Designing a minibinder against a putative Fis-like DNA-binding protein

The target, a putative Fis-like DNA-binding protein from a Xanthomonadales bacterium, presents a largely helical surface where nonpolar side chains mingle with polar and charged ones. A binder must cover oily groups without crowding them, and compensate any polar group it takes away from water.

Target sequence: MKNGSAPLRPLREHVADSLAHYLGQLNGHAPCDLYQIVLDQVEAPLLQAVLEYSEGNQSRAAEILGLNRGTLRKKLKAHGLHQ

The starting binder has 94 residues and no reliably predicted position on the target. Its sequence is: SDESIIETSEKIIEKGKKSNDPNAKLGAAITAAFLAALLKRQLREAKKSGGSKKEIKKLEKKIRKSIRDANSLTASAAKLLIEAAKKKKKKKKH

Computed backbone of the complex, before any changes:
């Protein structure tokens, strides 16, 4: 509902809107790679931002993200963010 | 109908390019990535059914644009998230 000012929408609502729009366009065909498509657009900037905040320190970035360091390294490699 | 859906997606993407809200940019990036996936499926079906070279070339151009838009929106959202994180780090003490 809009009453003259609109609060910023949370990311989950934008993701839900994008997903609903995509699924509605498939005309009964099965989606493919849905999980990876969403991960590529959300996970990559998350990892990049935290790694930049941590000044390249992967151990600190893993701590901030709540991830095992081995898991973080694998995700960084998958997104082309590894060193 | 397919043309209308593509146009609606393109409007969402262009709105995201103009936004300073990283959440809106990420939503638009996801929309662009989904549009690319939809267009790739349409391209496969056009090739399978013997679609015209003009139709195929049009789809290929739209796919390239959608991928470029997804990457650009993601990169600009990441920049905004980094700047926001730096502001909160400076205000953590308050």
């Amino acid at each position: 509902m809009k009453n003259g000012s609109a609060p910023l929408r949370p990311l989950r609502e934008h993701v839900a809107d994008s997903l609903a729009h995509y699924l509605g366009q498939l005309n009964g065909h099965a989606p493919c790679d849905l999980y990876q498509i969403v991960l590529d657009q959300v996970e990559a900037p998350l990892l990049q931002a935290v790694l930049e905040y941590s000044e390249g320190n992967q151990s600190r970035a893993a701590e901030i993200l709540g991830l095992n360091r081995g898991t973080l390294r694998k995700k960084l490699k998958a997104h082309g963010l590894h060193q | 109908s397919d043309e209308s859906i593509i146009e609606t997606s393109e409007k969402i993407i262009e709105k995201g390019k103009k936004s300073n809200d990283p959440n809106a940019k990420l939503g638009a990036a996801i929309t662009a990535a989904f549009l690319a996936a939809l267009l790739k499926r349409q391209l496969r079906e056009a090739k399978k059914s013997g679609g015209s070279k003009k139709e195929i070339k049009k789809l290929e151009k739209k796919i390239r644009k959608s991928i470029r838009d997804a990457n650009s929106l993601t990169a600009s959202a990441a920049k905004l998230l980094i700047e926001a994180a730096k502001k909160k780090k400076k205000k953590k003490k308050h």

All structures and binding effects here are inferred by computation, and none is measured. Each trial mutates the working design, the best binder found up to that point.

Trial 1. Changing leucine 26 to isoleucine, in the binder's second helix, greatly improves predicted binding. A defined complex emerges, with Ile26 resting against the target's Leu11, Val42 and Pro45. The two side chains are isomers, but isoleucine branches closer to the backbone, which probably suits the shape of this nonpolar patch. The variant becomes the working design.

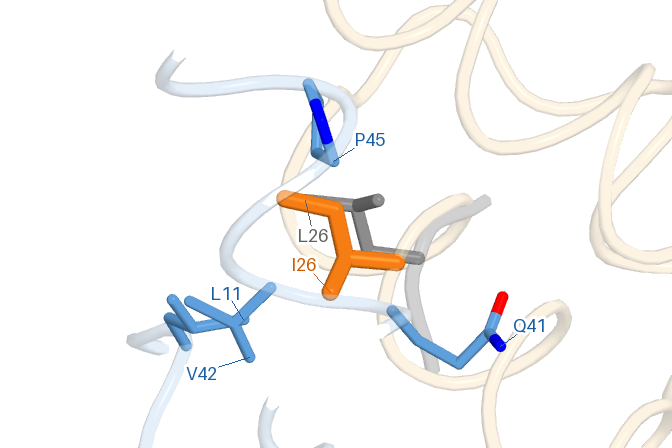
Leucine 26 to isoleucine, with the old side chain in gray, the new one in orange, and target Leu11, Gln41, Val42 and Pro45 in blue. The close-ups each come from a single predicted structure, whose polar contacts are dashed; the discussion ignores those that don't recur across predictions.

Trial 2. With phenylalanine 34 to glutamine, also in the second helix, the binder underperforms badly in silico. Phe34 nestles among the target's Ser18, Leu19, Tyr22, Leu34, Ile37 and Val38, whereas the glutamine variant cannot be placed reliably. A flexible, polar amide is presumably a poor substitute for a ring in such oily surroundings. Phenylalanine stays.

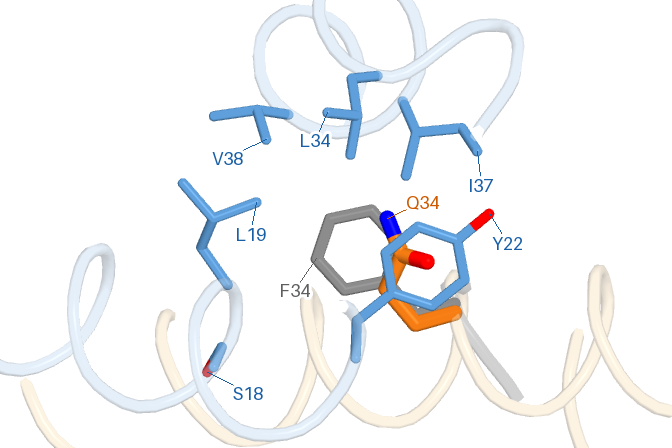
Phenylalanine 34 to glutamine, overlaid on the earlier design's pose, with target Ser18, Leu19, Tyr22, Leu34, Ile37 and Val38.

Trial 3. Mutating serine 9 to aspartate, in the first helix, improves predicted binding. Ser9 hydrogen bonds to the target's His21, and Asp9 keeps that partner while adding the target's Gln25. The likely advantage is that a carboxylate reaches farther and offers two accepting oxygens. Asp9 joins the working design.

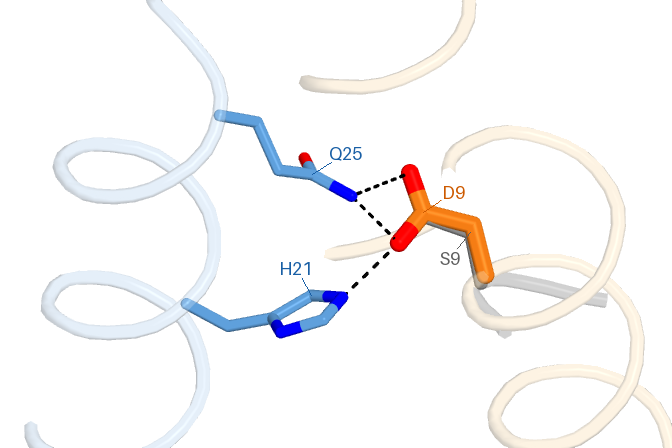
Serine 9 to aspartate, beside target His21 and Gln25.

Trial 4. Arginine 41 to asparagine, in the second helix, leaves predicted binding essentially unchanged. Arg41 lies against His29 in a target loop and hydrogen bonds to it, while the shorter Asn41 makes no lasting contact. That interaction apparently contributes little. The mutation is not adopted.

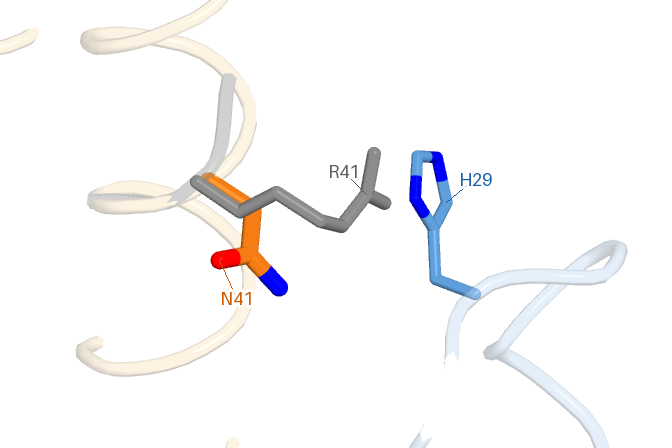
Arginine 41 to asparagine, near target His29.

Trial 5. Arginine 41 to tryptophan performs about as well as the working design in silico. The indole ring still leans on the target's His29, but the hydrogen bond is gone. With two such different substitutes tolerated, this position seems undemanding. Arginine remains.

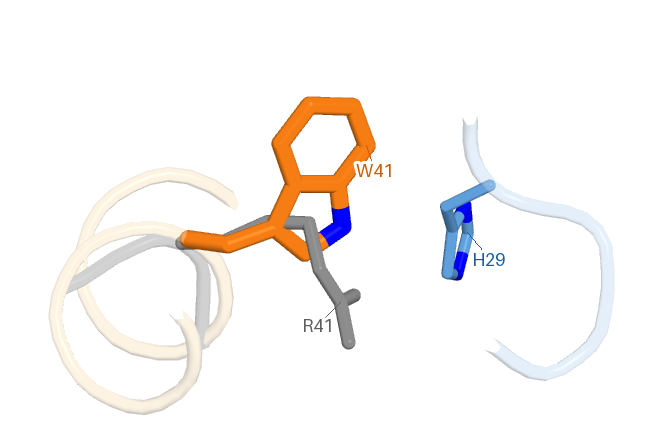
Arginine 41 to tryptophan, near target His29.

Trial 6. Combining phenylalanine 34 to tryptophan with leucine 81 to aspartate, in the third helix, sharply reduces predicted binding. Phe34 had filled its nonpolar pocket and Leu81 had touched the target's Ala49, but now no dependable complex forms. Tryptophan may be too bulky, or aspartate may bring charge to an oily contact; the pairing cannot separate these possibilities. Both are discarded.

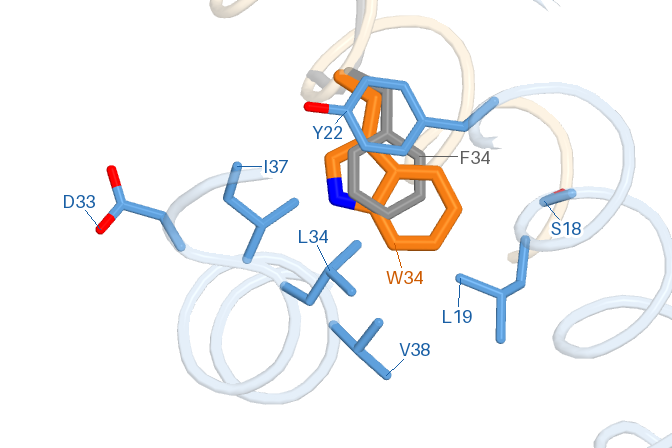
Phenylalanine 34 to tryptophan, with target Ser18, Leu19, Tyr22, Asp33, Leu34, Ile37 and Val38.

Trial 7. When phenylalanine 34 to tyrosine accompanies alanine 78 to leucine, in the third helix, predicted binding is greatly reduced. The binder again has no trustworthy placement. Tyrosine could force a hydroxyl into the pocket Phe34 occupied, and leucine could crowd the target's Pro45 and Gln48, which Ala78 touched. Either or both may be responsible, and neither is kept.

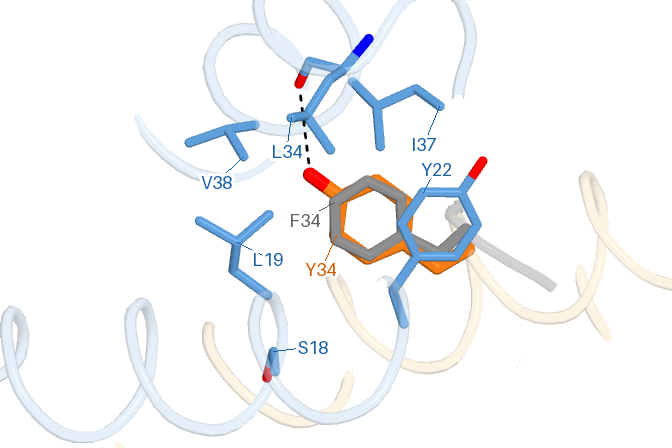
Tyrosine in place of phenylalanine 34, with target Ser18, Leu19, Tyr22, Leu34, Ile37 and Val38.

Trial 8. Isoleucine 82 to alanine, in the third helix, outperforms the working design in silico. Both residues contact the target's Ala49 and Glu52, so the partners alone do not explain the gain. Perhaps a methyl group lets the helices settle together more comfortably, and alanine also favors helix formation. Ala82 is carried forward.

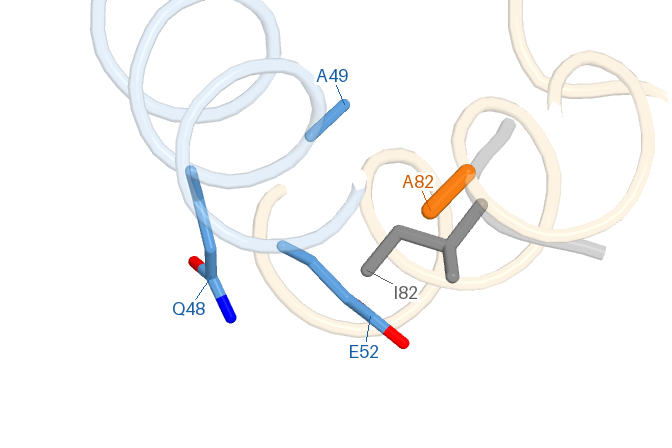
Isoleucine 82 to alanine, facing target Gln48, Ala49 and Glu52.

Trial 9. The pair phenylalanine 34 to isoleucine and alanine 70 to asparagine, the latter in the third helix, underperforms by a wide margin in silico. Ile34 reaches only the target's Tyr22 and Leu34, giving up Leu19, Ile37 and Val38. Asn70 hydrogen bonds to the target's Gln41, which Ala70 only grazed. Elsewhere, binder Thr74 trades that glutamine for the target's Ala44, and binder Arg41 leaves the target's His29. An underfilled pocket is a plausible cause, although neither mutation is tested alone. The pair is dropped.

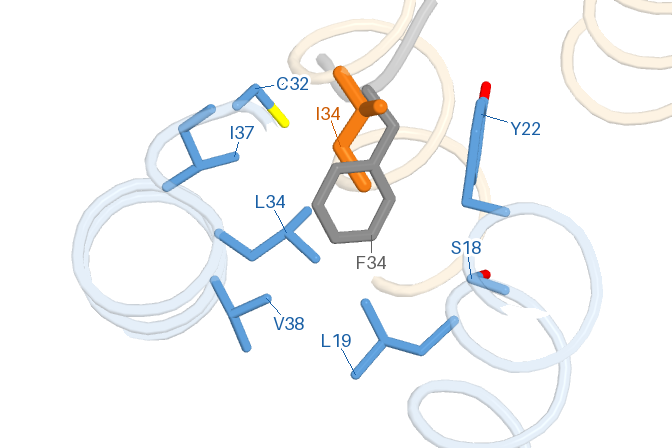
Phenylalanine 34 to isoleucine, with target Ser18, Leu19, Tyr22, Cys32, Leu34, Ile37 and Val38.

Trial 10. After isoleucine 5 to alanine, in the first helix, predicted binding is about the same. Ala5 preserves the contact with the target's Gln25 and adds a backbone hydrogen bond to it, while binder Asp2 gains a hydrogen bond to the target's Asn27. Such peripheral bonds may do little more than replace bonds to water. Isoleucine is retained.

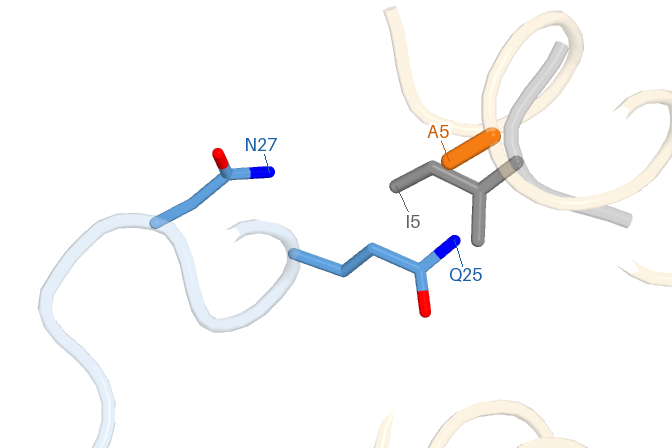
Isoleucine 5 to alanine, near target Gln25 and Asn27.

Trial 11. Threonine 8 to serine, in the first helix, makes no appreciable difference in silico. Ser8 hydrogen bonds to the target's His21, which Thr8 merely brushes. Meanwhile, binder Leu38 loses its contact with target Gln25, binder Arg41 its hydrogen bond to target His29, and binder Lys86 its salt bridge to target Glu52. The gain and losses may cancel, or all may be minor. Threonine stays.

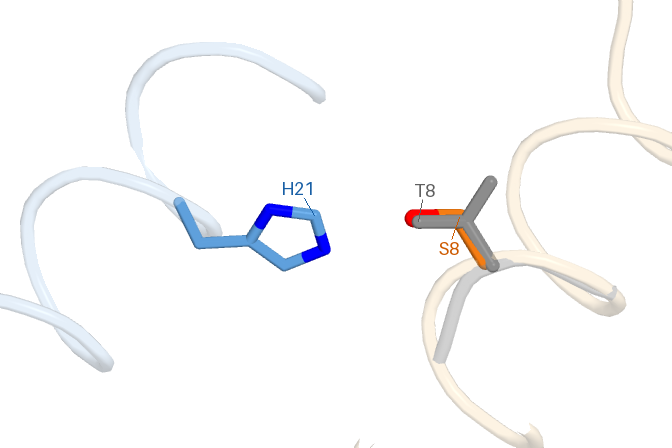
Threonine 8 to serine, beside target His21.

Trial 12. Changing alanine 78 to tyrosine, in the third helix, strongly reduces predicted binding. Ala78 fits against the target's Pro45, Gln48 and Ala49, while Tyr78 keeps only the proline and alanine. The helices probably approach too closely here to accommodate a large ring. The working design keeps Ala78.

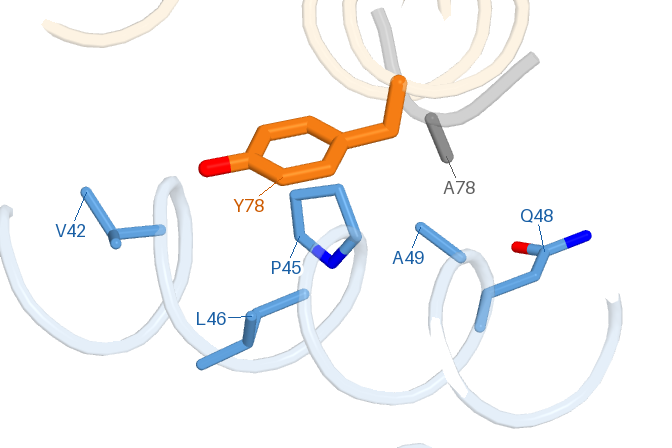
Alanine 78 to tyrosine, with target Val42, Pro45, Leu46, Gln48 and Ala49.

Trial 13. Returning isoleucine 26 to leucine leaves predicted binding greatly reduced. Leu26 still touches the target's Leu11 and Pro45 but misses Val42, and the salt bridge from binder Lys86 to target Glu52 disappears. This agrees with the first trial and suggests that the branch point matters because it lets the side chain reach the valine. Ile26 is kept.

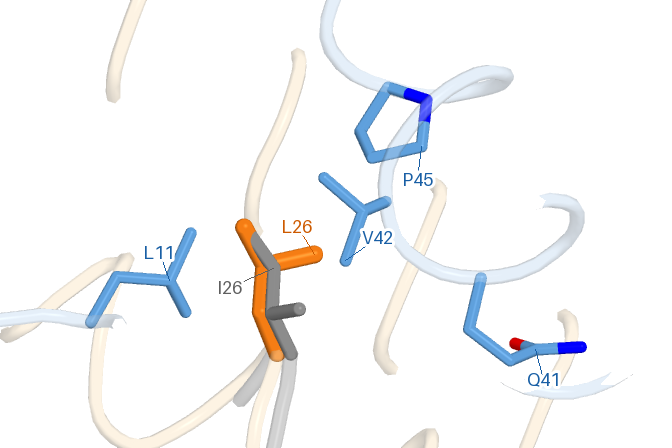
Isoleucine 26 to leucine, with target Leu11, Gln41, Val42 and Pro45.

Trial 14. With lysine 89 to histidine, toward the end of the third helix, predicted binding holds roughly steady. Both side chains lie against the target's Tyr53, and His89 also hydrogen bonds to it. The extra bond may be too exposed to water to be worth much. Lysine remains.

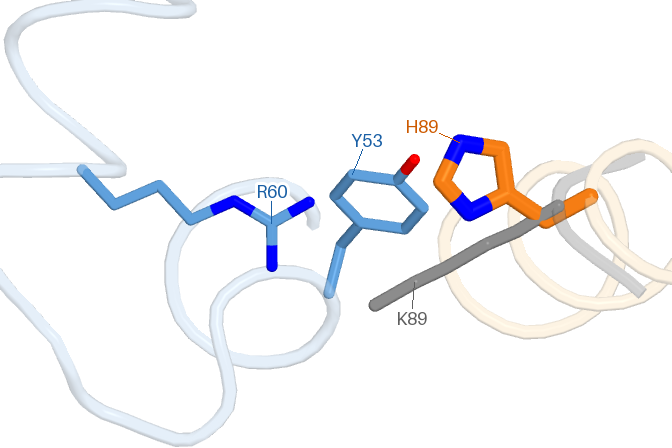
Lysine 89 to histidine, near target Tyr53 and Arg60.

Trial 15. Together, isoleucine 12 to leucine in the first helix and alanine 85 to methionine in the third improve predicted binding. Leu12 touches the target's His21 just as Ile12 did. Met85 keeps alanine's contact with the target's Tyr53 and extends to Val50. A long, flexible side chain covering more nonpolar surface is an appealing explanation, but the credit cannot be divided between the mutations. Both enter the working design.

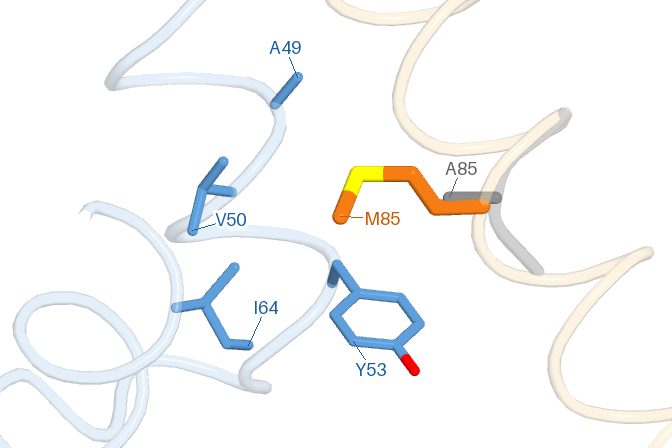
Alanine 85 to methionine, with target Ala49, Val50, Tyr53 and Ile64.

Trial 16. Threonine 8 to serine, now on the updated working design, again leaves predicted binding practically unchanged. This time serine, like threonine, only skims the target's His21, so the hydrogen bond seen earlier appears to be an unreliable feature. The mutation is not taken up.

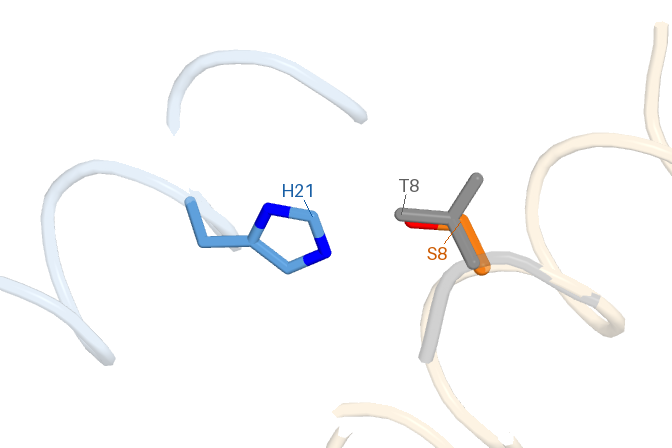
Serine replacing threonine 8, near target His21.

The best design overall comes from trial 15 and carries Asp9, Leu12, Ile26, Ala82 and Met85. It far outperforms the starting binder in silico, and its interface is modelled with confidence.

Final sequence: SDESIIETDEKLIEKGKKSNDPNAKIGAAITAAFLAALLKRQLREAKKSGGSKKEIKKLEKKIRKSIRDANSLTASAAKLLAEAMKKKKKKKKH

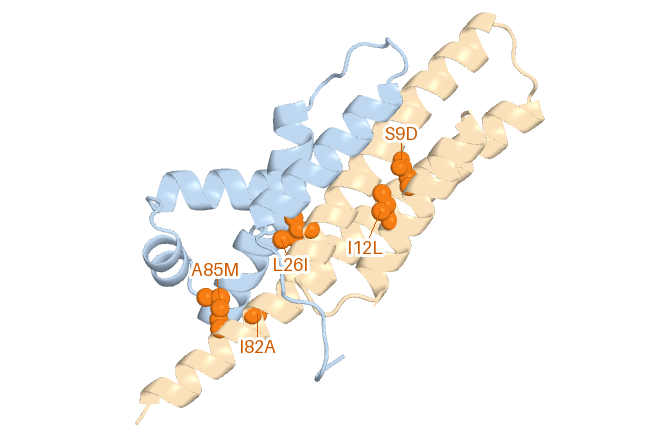
The whole final complex, with the target in pale blue, the binder in pale orange, and side chains that differ from the start as orange spheres.

The predictions favor a binder anchored by well-fitted nonpolar side chains on its second helix. Position 26 calls for isoleucine against the target's Leu11, Val42 and Pro45. Position 34 favors phenylalanine among the target's Leu19, Tyr22, Leu34, Ile37 and Val38: every variant replacing it fares far worse in silico, although only glutamine is tested alone. Between these anchors, binder Ile30 covers the target's Val15 and Val38, and binder Thr31 hydrogen bonds to target Ser18; neither is varied.

On the third helix, the predictions favor small residues at 78 and 82, facing the target around Ala49, and are consistent with a longer nonpolar side chain at 85, reaching target Val50 and Tyr53. On the first helix, they favor aspartate at 9, bridging target His21 and Gln25. Binder positions 5, 8, 41 and 89 tolerate the substitutions tried, and extra hydrogen bonds there bring no clear predicted gain. The changes to avoid are leucine at 26, a polar replacement for the ring at 34, and a bulky aromatic at 78.